# Tuning a nanobody against a Planctomycetota nucleotidyltransferase

A phenylalanine just past the end of a helix marks this site on a nucleotidyltransferase family protein from Planctomycetota. Around it lie acidic helix residues and other aromatic loop residues. The binder is a nanobody (VHH), numbered sequentially along its chain.

Target sequence: MELSQDFREWLACLNATKTDYVVVGGHALAHHGCPRFTGDIDVLVKPSAENAARVLEALRAFGFGSLDITIHDLDRVGRVIQLGFPPQRIDILTSIDGLTWDEASADPSMATMTDVTVPFISRAALIANKRATGRLKDLADVEALEGRSGRPS

Starting nanobody: QVQLQESGGGLVQAGGSLRLSCTASGRISNVVVMGWFRQAPGKEREFVATVRVYVDLTDYADSVKGRFTISRDNAKNTVYLQMNSLKPEDTAVYYCAAREGNGLSRKRRFGYWGQGTQVTVSS

Backbone model:
């Protein structure tokens, strides 16, 4: 599975600013062997003032610096920012269902995607997230993730 | 609304070095990438090197890796291309270019260009 050039540039900017993040959602599902069609890239960021400043620096470096986004939009759980025009968007999340940042970011699955190193949420954390969300499609994803590996992770 | 001025071109013997400069002026706060392209007579313009203005990320064409280095001085709004180990095939007009956005905001192309500076490498 490959990322678009715009998504690779976005993640490279996050890496360059030393932002604490993990990729979640559809791209993480694909990374763990259960591909879904997705036009968005979802990143979970650590919800702290220091990390929020790093996210804002990455947004500026990527070309979203004129937006009215502040530290307080990103320094606490429960925030979602979606940027871009269809068919491609980036989503920046400060929380996901069922896990704290520390739990979601433990033992990330690292991969190099063409020219960028990407921290993906672990398989086990992704399963926990999908179980907690609990929609029919999310429970189907859990079944696929568990059947795909055959073991806990 | 962004003006780019190149300097530093000239004639040099193979194996020699040149340093190109490009100074940006105008409404430069939204510029996120600057870089260099080149065009030899009868050929299409080709990518040489870029640098992001706000973070330390660079990119190079394979044909110049290890020989050329792009750098930036944000206090002077200037990018440099240090060209070492020059070869006759590096002969071209070198253009500075700048990009404001990204593909998610439908601003992927380089929208600002300098007039170009000639680099000639004699054998």
């Amino acid at each position: 599975m490959e990322l678009s050039q715009d998504f690779r540039e976005w993640l490279a900017c996050l890496n360059a600013t030393k932002t604490d993040y993990v990729v979640v959602g559809g791209h993480a599902l694909a990374h763990h062997g259960c591909p879904r069609f997705t036009g968005d890239i979802d990143v979970l960021v650590k919800p702290s003032a220091e990390n929020a400043a790093r996210v804002l620096e990455a947004l500026r470096a990527f070309g979203f610096g004129s937006l009215d986004i502040t530290i307080h939009d990103l320094d606490r759980v429960g925030r979602v920012i979606q940027l871009g025009f269809p068919p491609q968007r980036i989503d920046i999340l400060t929380s996901i269902d069922g896990l704290t940042w520390d739990e979601a970011s433990a033992d990330p699955s690292m991969a190099t995607m063409t020219d960028v190193t990407v921290p993906f949420i672990s398989r086990a954390a992704l399963i926990a997230n999908k179980r907690a969300t609990g929609r029919l499609k999310d429970l189907a994803d859990v079944e696929a993730l568990e059947g795909r590996s055959g073991r806990p992770s | 609304q962004v003006q780019l001025q190149e300097s530093g071109g000239g004639l040099v013997q193979a194996g020699g070095s040149l340093r190109l400069s490009c100074t940006a002026s105008g409404r430069i706060s939204n510029v996120v990438v600057m870089g260099w392209f080149r065009q030899a007579p009868g050929k299409e313009r080709e990518f040489v090197a870029t640098v992001r203005v706000y973070v330390d990320l660079t990119d190079y064409a394979d044909s110049v890796k290890g020989r050329f280095t792009i750098s930036r001085d944000n206090a002077k709004n200037t990018v440099y291309l240090q060209m070492n180990s020059l070869k006759p095939e590096d002969t071209a007009v070198y253009y500075c270019a700048a990009r404001e956005g990204n593909g998610l905001s439908r601003k992927r192309r380089f929208g600002y260009w300098g007039q170009g500076t000639q680099v000639t490498v004699s054998s």

That phenylalanine is the target's Phe62. The nanobody's CDR3 reaches it and nearby Phe64 and Phe85, while CDR2 lies against the helices carrying Glu9, Cys13, Arg60 and Ala61.

Every structure and binding effect here comes from computation rather than measurement. Each variant is compared with the parent, the best design so far, and its mutations are kept only if it ranks better.

## 1. G103T/L104N

What happens when the neighboring CDR3 residues Gly103 and Leu104 both take polar side chains?

Result: The variant ranks far worse, with no reliable placement on the target. In the parent, Gly103 hydrogen-bonds through its backbone to the target's Asp6. Leu104 nestles among the target's Asp6, Phe62, Phe64, Gln88 and Ile90 and makes a backbone hydrogen bond with Phe85. Asparagine probably suits this largely oily pocket poorly, though threonine may also strain the loop.

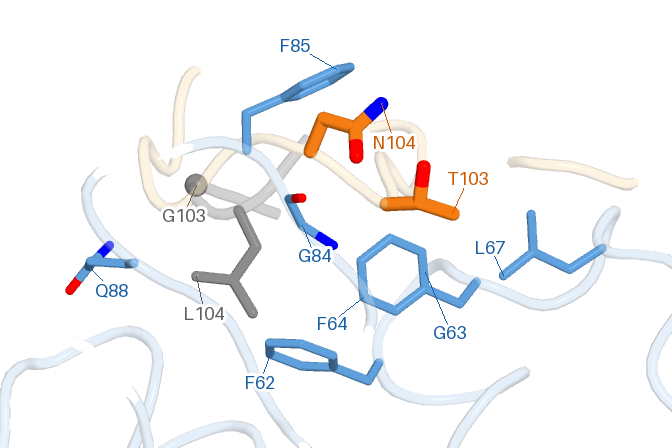
G103T/L104N laid onto the parent's pose near target Phe62, Phe64 and Phe85, with old side chains gray, new ones orange and target residues blue. Each close-up shows one of several predicted models, with close polar atoms joined by dashes; a bond that most other predictions lack is treated as absent in the text.

## 2. Y54D/R108Y

How does the design fare with aspartate at CDR2 position 54 and tyrosine at CDR3 position 108?

Result: It ranks far worse, and its binding mode is uncertain. The parent's Tyr54 hydrogen-bonds to the target's Arg60 and rests against Arg60 and Ala61, while Arg108 forms a salt bridge with the target's Asp6. Aspartate complements Arg60 in charge but may be too short, and tyrosine cannot replace the salt bridge.

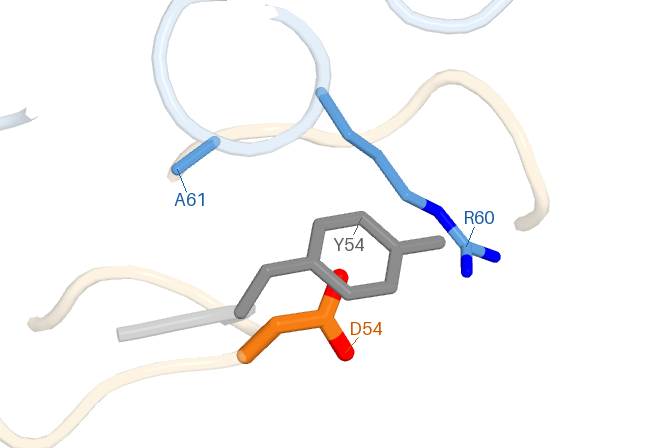
Y54D laid onto the parent's pose beside target Arg60 and Ala61.

## 3. R52W/N102G

What follows from enlarging CDR2 residue 52 and removing the side chain of CDR3 residue 102?

Result: The ranking is about unchanged, so the parent stays. Arg52 has a salt bridge to the target's Glu9, touches Cys13 and hydrogen-bonds to the Ala61 backbone; tryptophan instead lies against Glu9, Cys13 and Phe62. Asn102 hydrogen-bonds to the target's Phe62 backbone and touches Phe62 and Phe64; glycine bonds backbone to backbone with Gly63.

The nanobody also loses Leu57's contact with Cys13 and the backbone bonds of Gly103 and Leu104. Gains and losses seem to cancel.

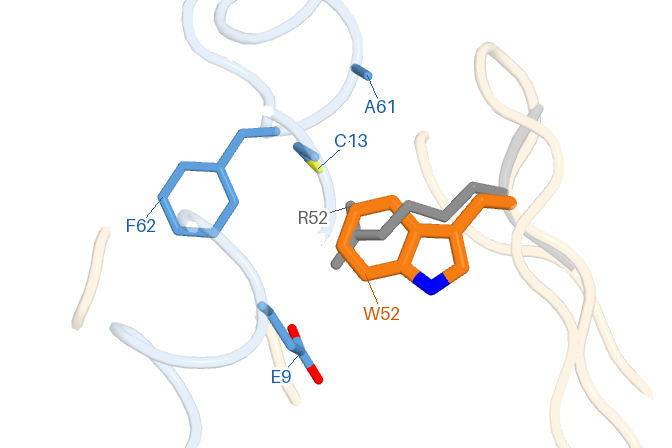
R52W with target Glu9, Cys13, Ala61 and Phe62.

## 4. N102V/S105I

What do two branched hydrophobic residues do in CDR3?

Result: This pair ranks far worse and yields no trustworthy complex. Valine cannot make Asn102's side-chain hydrogen bond, and isoleucine adds bulk where Ser105 only grazes the target's Phe64 and Phe85. Both branch close to the backbone, which may disturb the loop's shape.

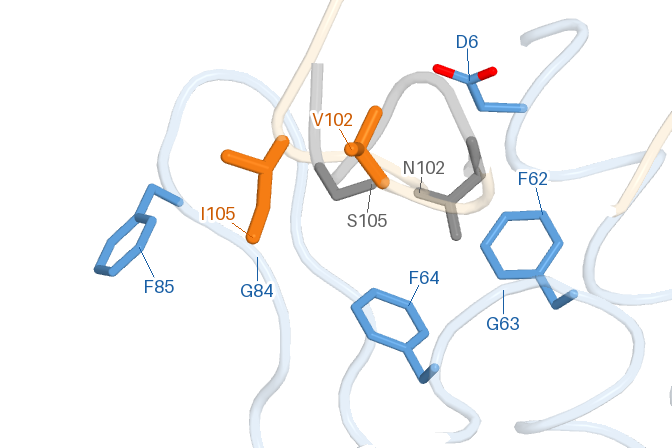
N102V/S105I with target Phe62, Phe64 and Phe85.

## 5. N102R/L104Y

How do larger side chains perform at CDR3 positions 102 and 104?

Result: The variant ranks far worse, without a dependable pose. The parent's Asn102 and Leu104 both sit against the target's Phe62 and Phe64. Arginine brings length and charge to these rings, and tyrosine brings a rigid ring with a hydroxyl, so either may fit badly.

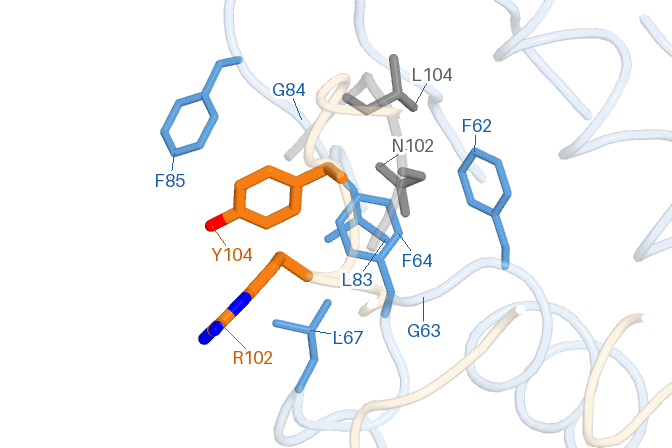
N102R/L104Y laid onto the parent's pose near target Phe62, Phe64 and Phe85.

## 6. R52K/Y54F

What is the effect of two conservative swaps in CDR2?

Result: Together they rank far worse, and the nanobody's position is unresolved. Lysine keeps the charge but may not span the target's Glu9 and Ala61 backbone as Arg52 does. Phenylalanine lacks the hydroxyl for Tyr54's hydrogen bond to Arg60. These small changes do not fully explain so large a drop.

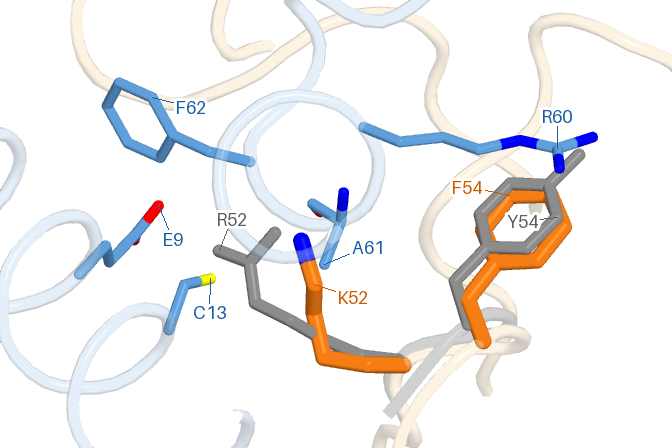
R52K/Y54F laid onto the parent's pose near target Glu9, Cys13 and Arg60.

## 7. R52D/N102V

What comes of reversing the charge at CDR2 position 52 alongside valine at CDR3 position 102?

Result: Again the variant ranks far worse, with no credible docking. Aspartate would face the target's Glu9 with a like charge, replacing a salt bridge. Valine again removes Asn102's bond to the Phe62 backbone, but it is never tested alone.

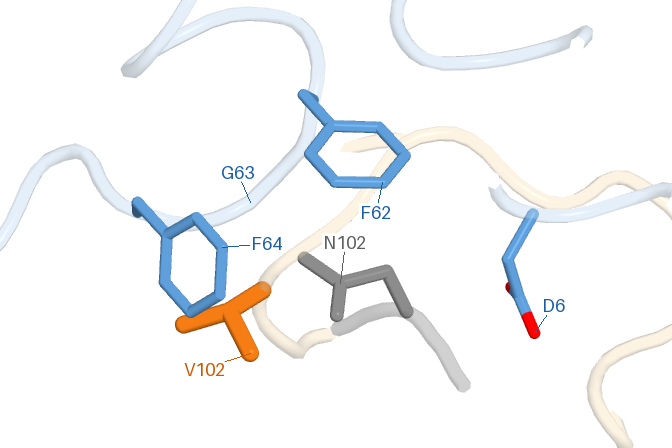
N102V laid onto the parent's pose near target Asp6, Phe62 and Phe64.

## 8. V31I/R52F

How does phenylalanine at CDR2 position 52 compare, paired with isoleucine at CDR1 position 31?

Result: The variant ranks better and becomes the parent. Phe52 gives up arginine's salt bridge and hydrogen bond, and lies against the target's Glu9 and Cys13. A ring plausibly suits the cysteine and the nonpolar stem of the glutamate. Neither valine nor isoleucine at 31 makes a lasting contact, though an indirect contribution remains possible.

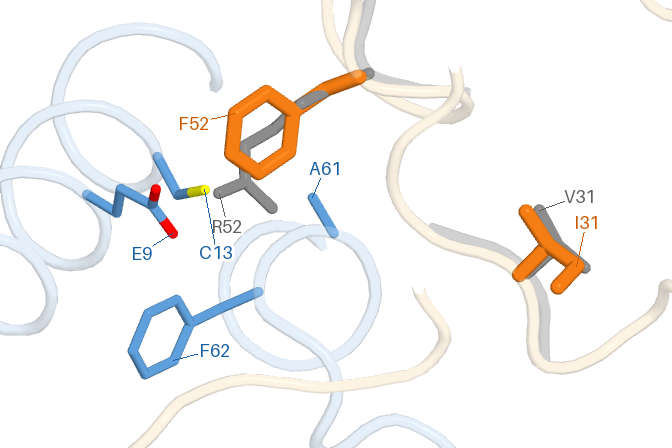
V31I/R52F with target Glu9, Cys13, Ala61 and Phe62.

## 9. G103R/R106M

What happens when CDR3 gains an arginine at 103 and loses one at 106?

Result: It ranks worse. Gly103's bond to the target's Asp6 gives way to Arg103 bonding to the Gly63 backbone and touching Phe64. Arg106 lies on the target's Phe85 and bonds to the Pro86 backbone, whereas methionine touches Asp6.

The nanobody's Asn102 picks up Asp6 and switches to its own backbone for bonding to Phe62, and Leu104 loses its bond with Phe85. The loop appears to settle into a less favorable arrangement.

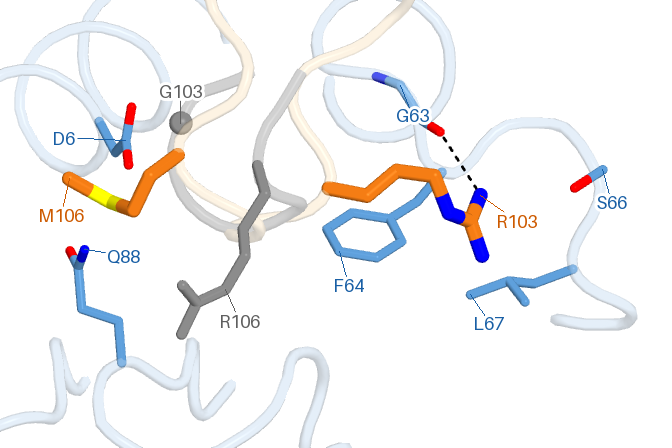
G103R/R106M, with the parent laid onto the new pose, near target Asp6, Gly63 and Phe64.

## 10. V32N/G101L

How does the interface respond to asparagine at CDR1 position 32 and leucine at CDR3 position 101?

Result: The design ranks far worse and cannot be placed with confidence. The parent's Val32 skims the target from Arg60 to Gly63, and Gly101 just brushes Phe62. Such light contacts explain little, though leucine may crowd the loop or restrict its backbone.

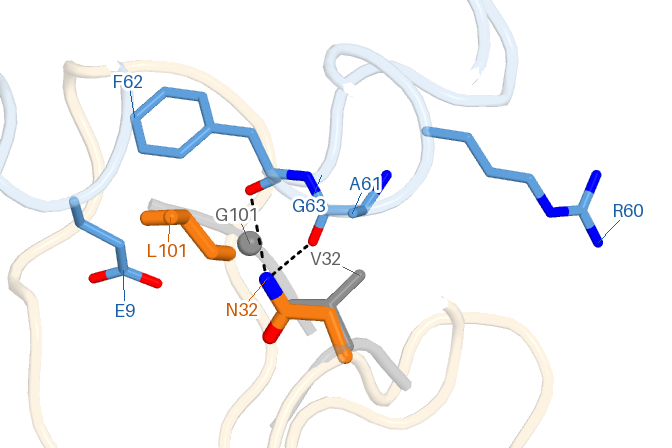
V32N/G101L with target Arg60, Ala61, Phe62 and Gly63.

## 11. F52R/Y54I

What does CDR2 do with arginine back at 52 and isoleucine at 54?

Result: This combination ranks worse. Arg52 regains its salt bridge to the target's Glu9 and its bond to Ala61, and still touches Cys13. Ile54 keeps contact with Arg60 and Ala61 but loses tyrosine's hydrogen bond. Either mutation could be responsible, and restoring the salt bridge does not secure a gain.

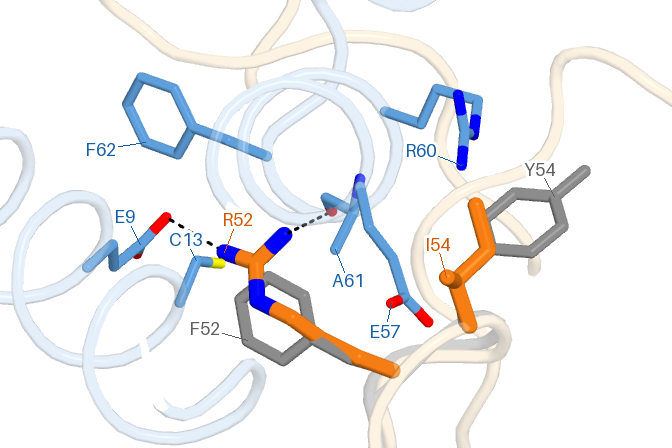
F52R/Y54I with target Glu9, Cys13, Arg60 and Ala61.

## 12. E100Y/L104H

How do aromatic side chains fare at CDR3 positions 100 and 104?

Result: They rank far worse. Glu100 only grazes the target's Gly63, and tyrosine finds no lasting partner. Leu104 fills its pocket, which in this parent includes Phe7, but the more polar histidine touches only Phe85.

The nanobody's Asn102 loses Phe62 and Gly103 loses Asp6, although Arg106 gains a backbone bond to Asp6. This suggests that leucine helps seat the whole loop.

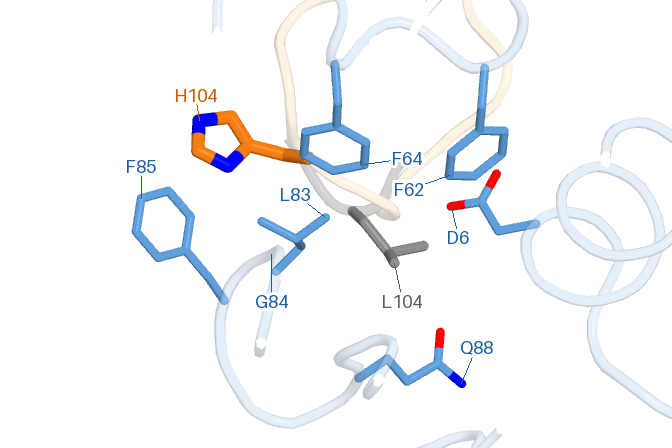
L104H with target Asp6, Phe62, Phe64 and Phe85.

## 13. V32F/Y54A

What if CDR1 residue 32 gains a ring while CDR2 residue 54 loses one?

Result: The exchange ranks far worse. Phe32 presses on the target's Arg60 and Gly63, which valine only skims. Ala54 keeps Ala61 but loses both the packing and the hydrogen bond with Arg60. The new ring apparently does not compensate, and may itself intrude.

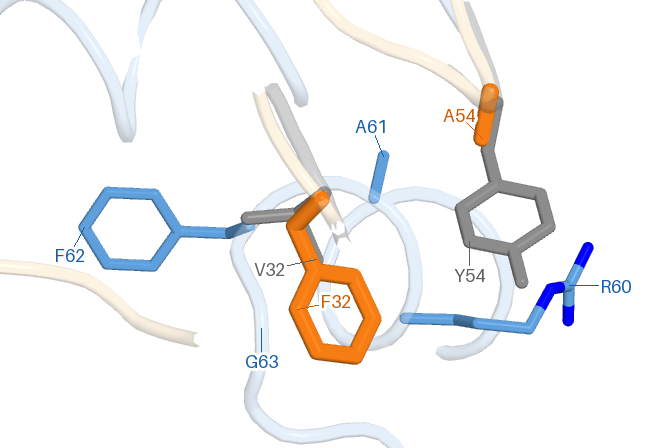
V32F/Y54A with target Arg60, Ala61 and Gly63.

## 14. D59Y/S105A

What is the effect of tyrosine at CDR2 position 59 with alanine at CDR3 position 105?

Result: The variant ranks better, and both mutations carry forward. Asp59 has no lasting contact, whereas tyrosine lightly touches the target's Glu9, Ala12 and Asp115. Residue 105 rests on Phe64 before and after. The gain may come from removing a negative charge near acidic residues, or from offering Phe64 a small nonpolar neighbor.

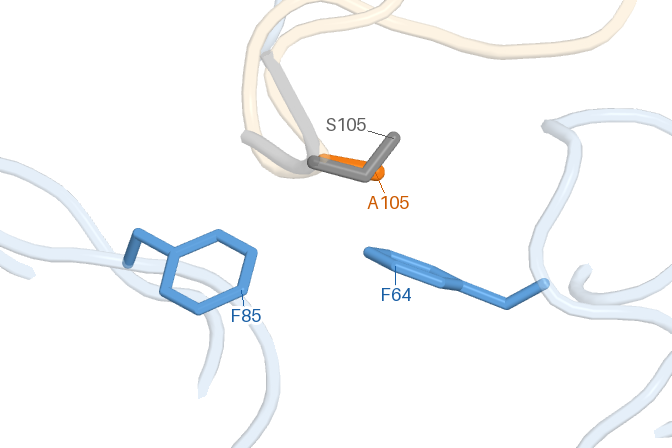
S105A with target Phe64 and Phe85.

## 15. Y54R/R109E

How does arginine at CDR2 position 54 perform with glutamate at CDR3 position 109?

Result: This variant ranks better and replaces the parent. Arg54 still lies against the target's Arg60 and Ala61, but trades tyrosine's hydrogen bond for a like charge near Arg60. Residue 109 has no steady contact in either form. The nanobody's Tyr59 now sits against Glu9, while Val32 loses Ala61 and Leu57 loses Cys13. These contacts do not readily explain the improvement.

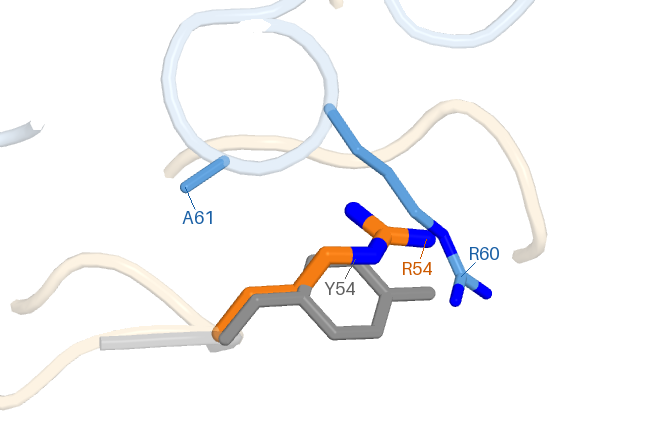
Y54R with target Arg60 and Ala61.

## What this target wants

The best design carries V31I/R52F/Y54R/D59Y/S105A/R109E. It ranks far better than the start, with a confidently predicted interface.

Final nanobody: QVQLQESGGGLVQAGGSLRLSCTASGRISNIVVMGWFRQAPGKEREFVATVFVRVDLTYYADSVKGRFTISRDNAKNTVYLQMNSLKPEDTAVYYCAAREGNGLARKREFGYWGQGTQVTVSS

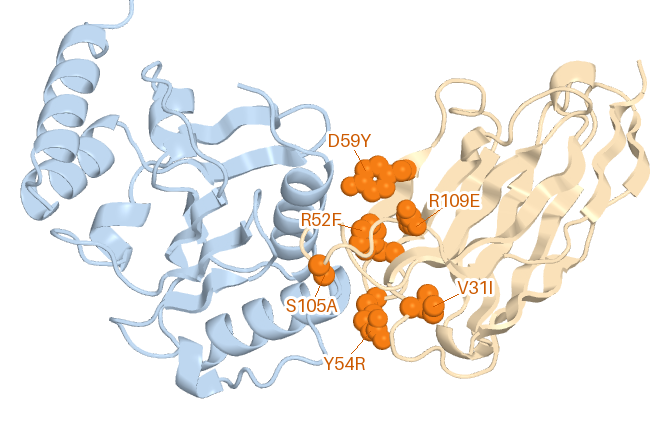
The final complex, with the target pale blue, the nanobody pale orange and side chains that differ from the start as orange spheres.

In CDR3, the predictions favor Leu104 in the pocket by the target's Phe62 and Phe64, preceded by the hydrogen-bonding Asn102 and Gly103 and followed by a small residue at 105. The nanobody's Arg106 rests on Phe85, while Arg99 and Arg108 pair with the target's Glu9 and Asp6.

In CDR2, they favor phenylalanine at 52 against the target's Glu9 and Cys13, and tyrosine at 59 beside Glu9. At 54, a long side chain with a polar tip, tyrosine or arginine, seems to suit Arg60 and Ala61. Hydrophobic Val55 and Leu57 cover the target's nearby alanines.

The predictions disfavor variants with polar or aromatic residues at 104, valine or arginine at 102, added bulk at 101 or 103, aspartate or lysine at 52, short side chains at 54, or a replacement for Val32. Because every variant changes two positions, each of these preferences is an inference.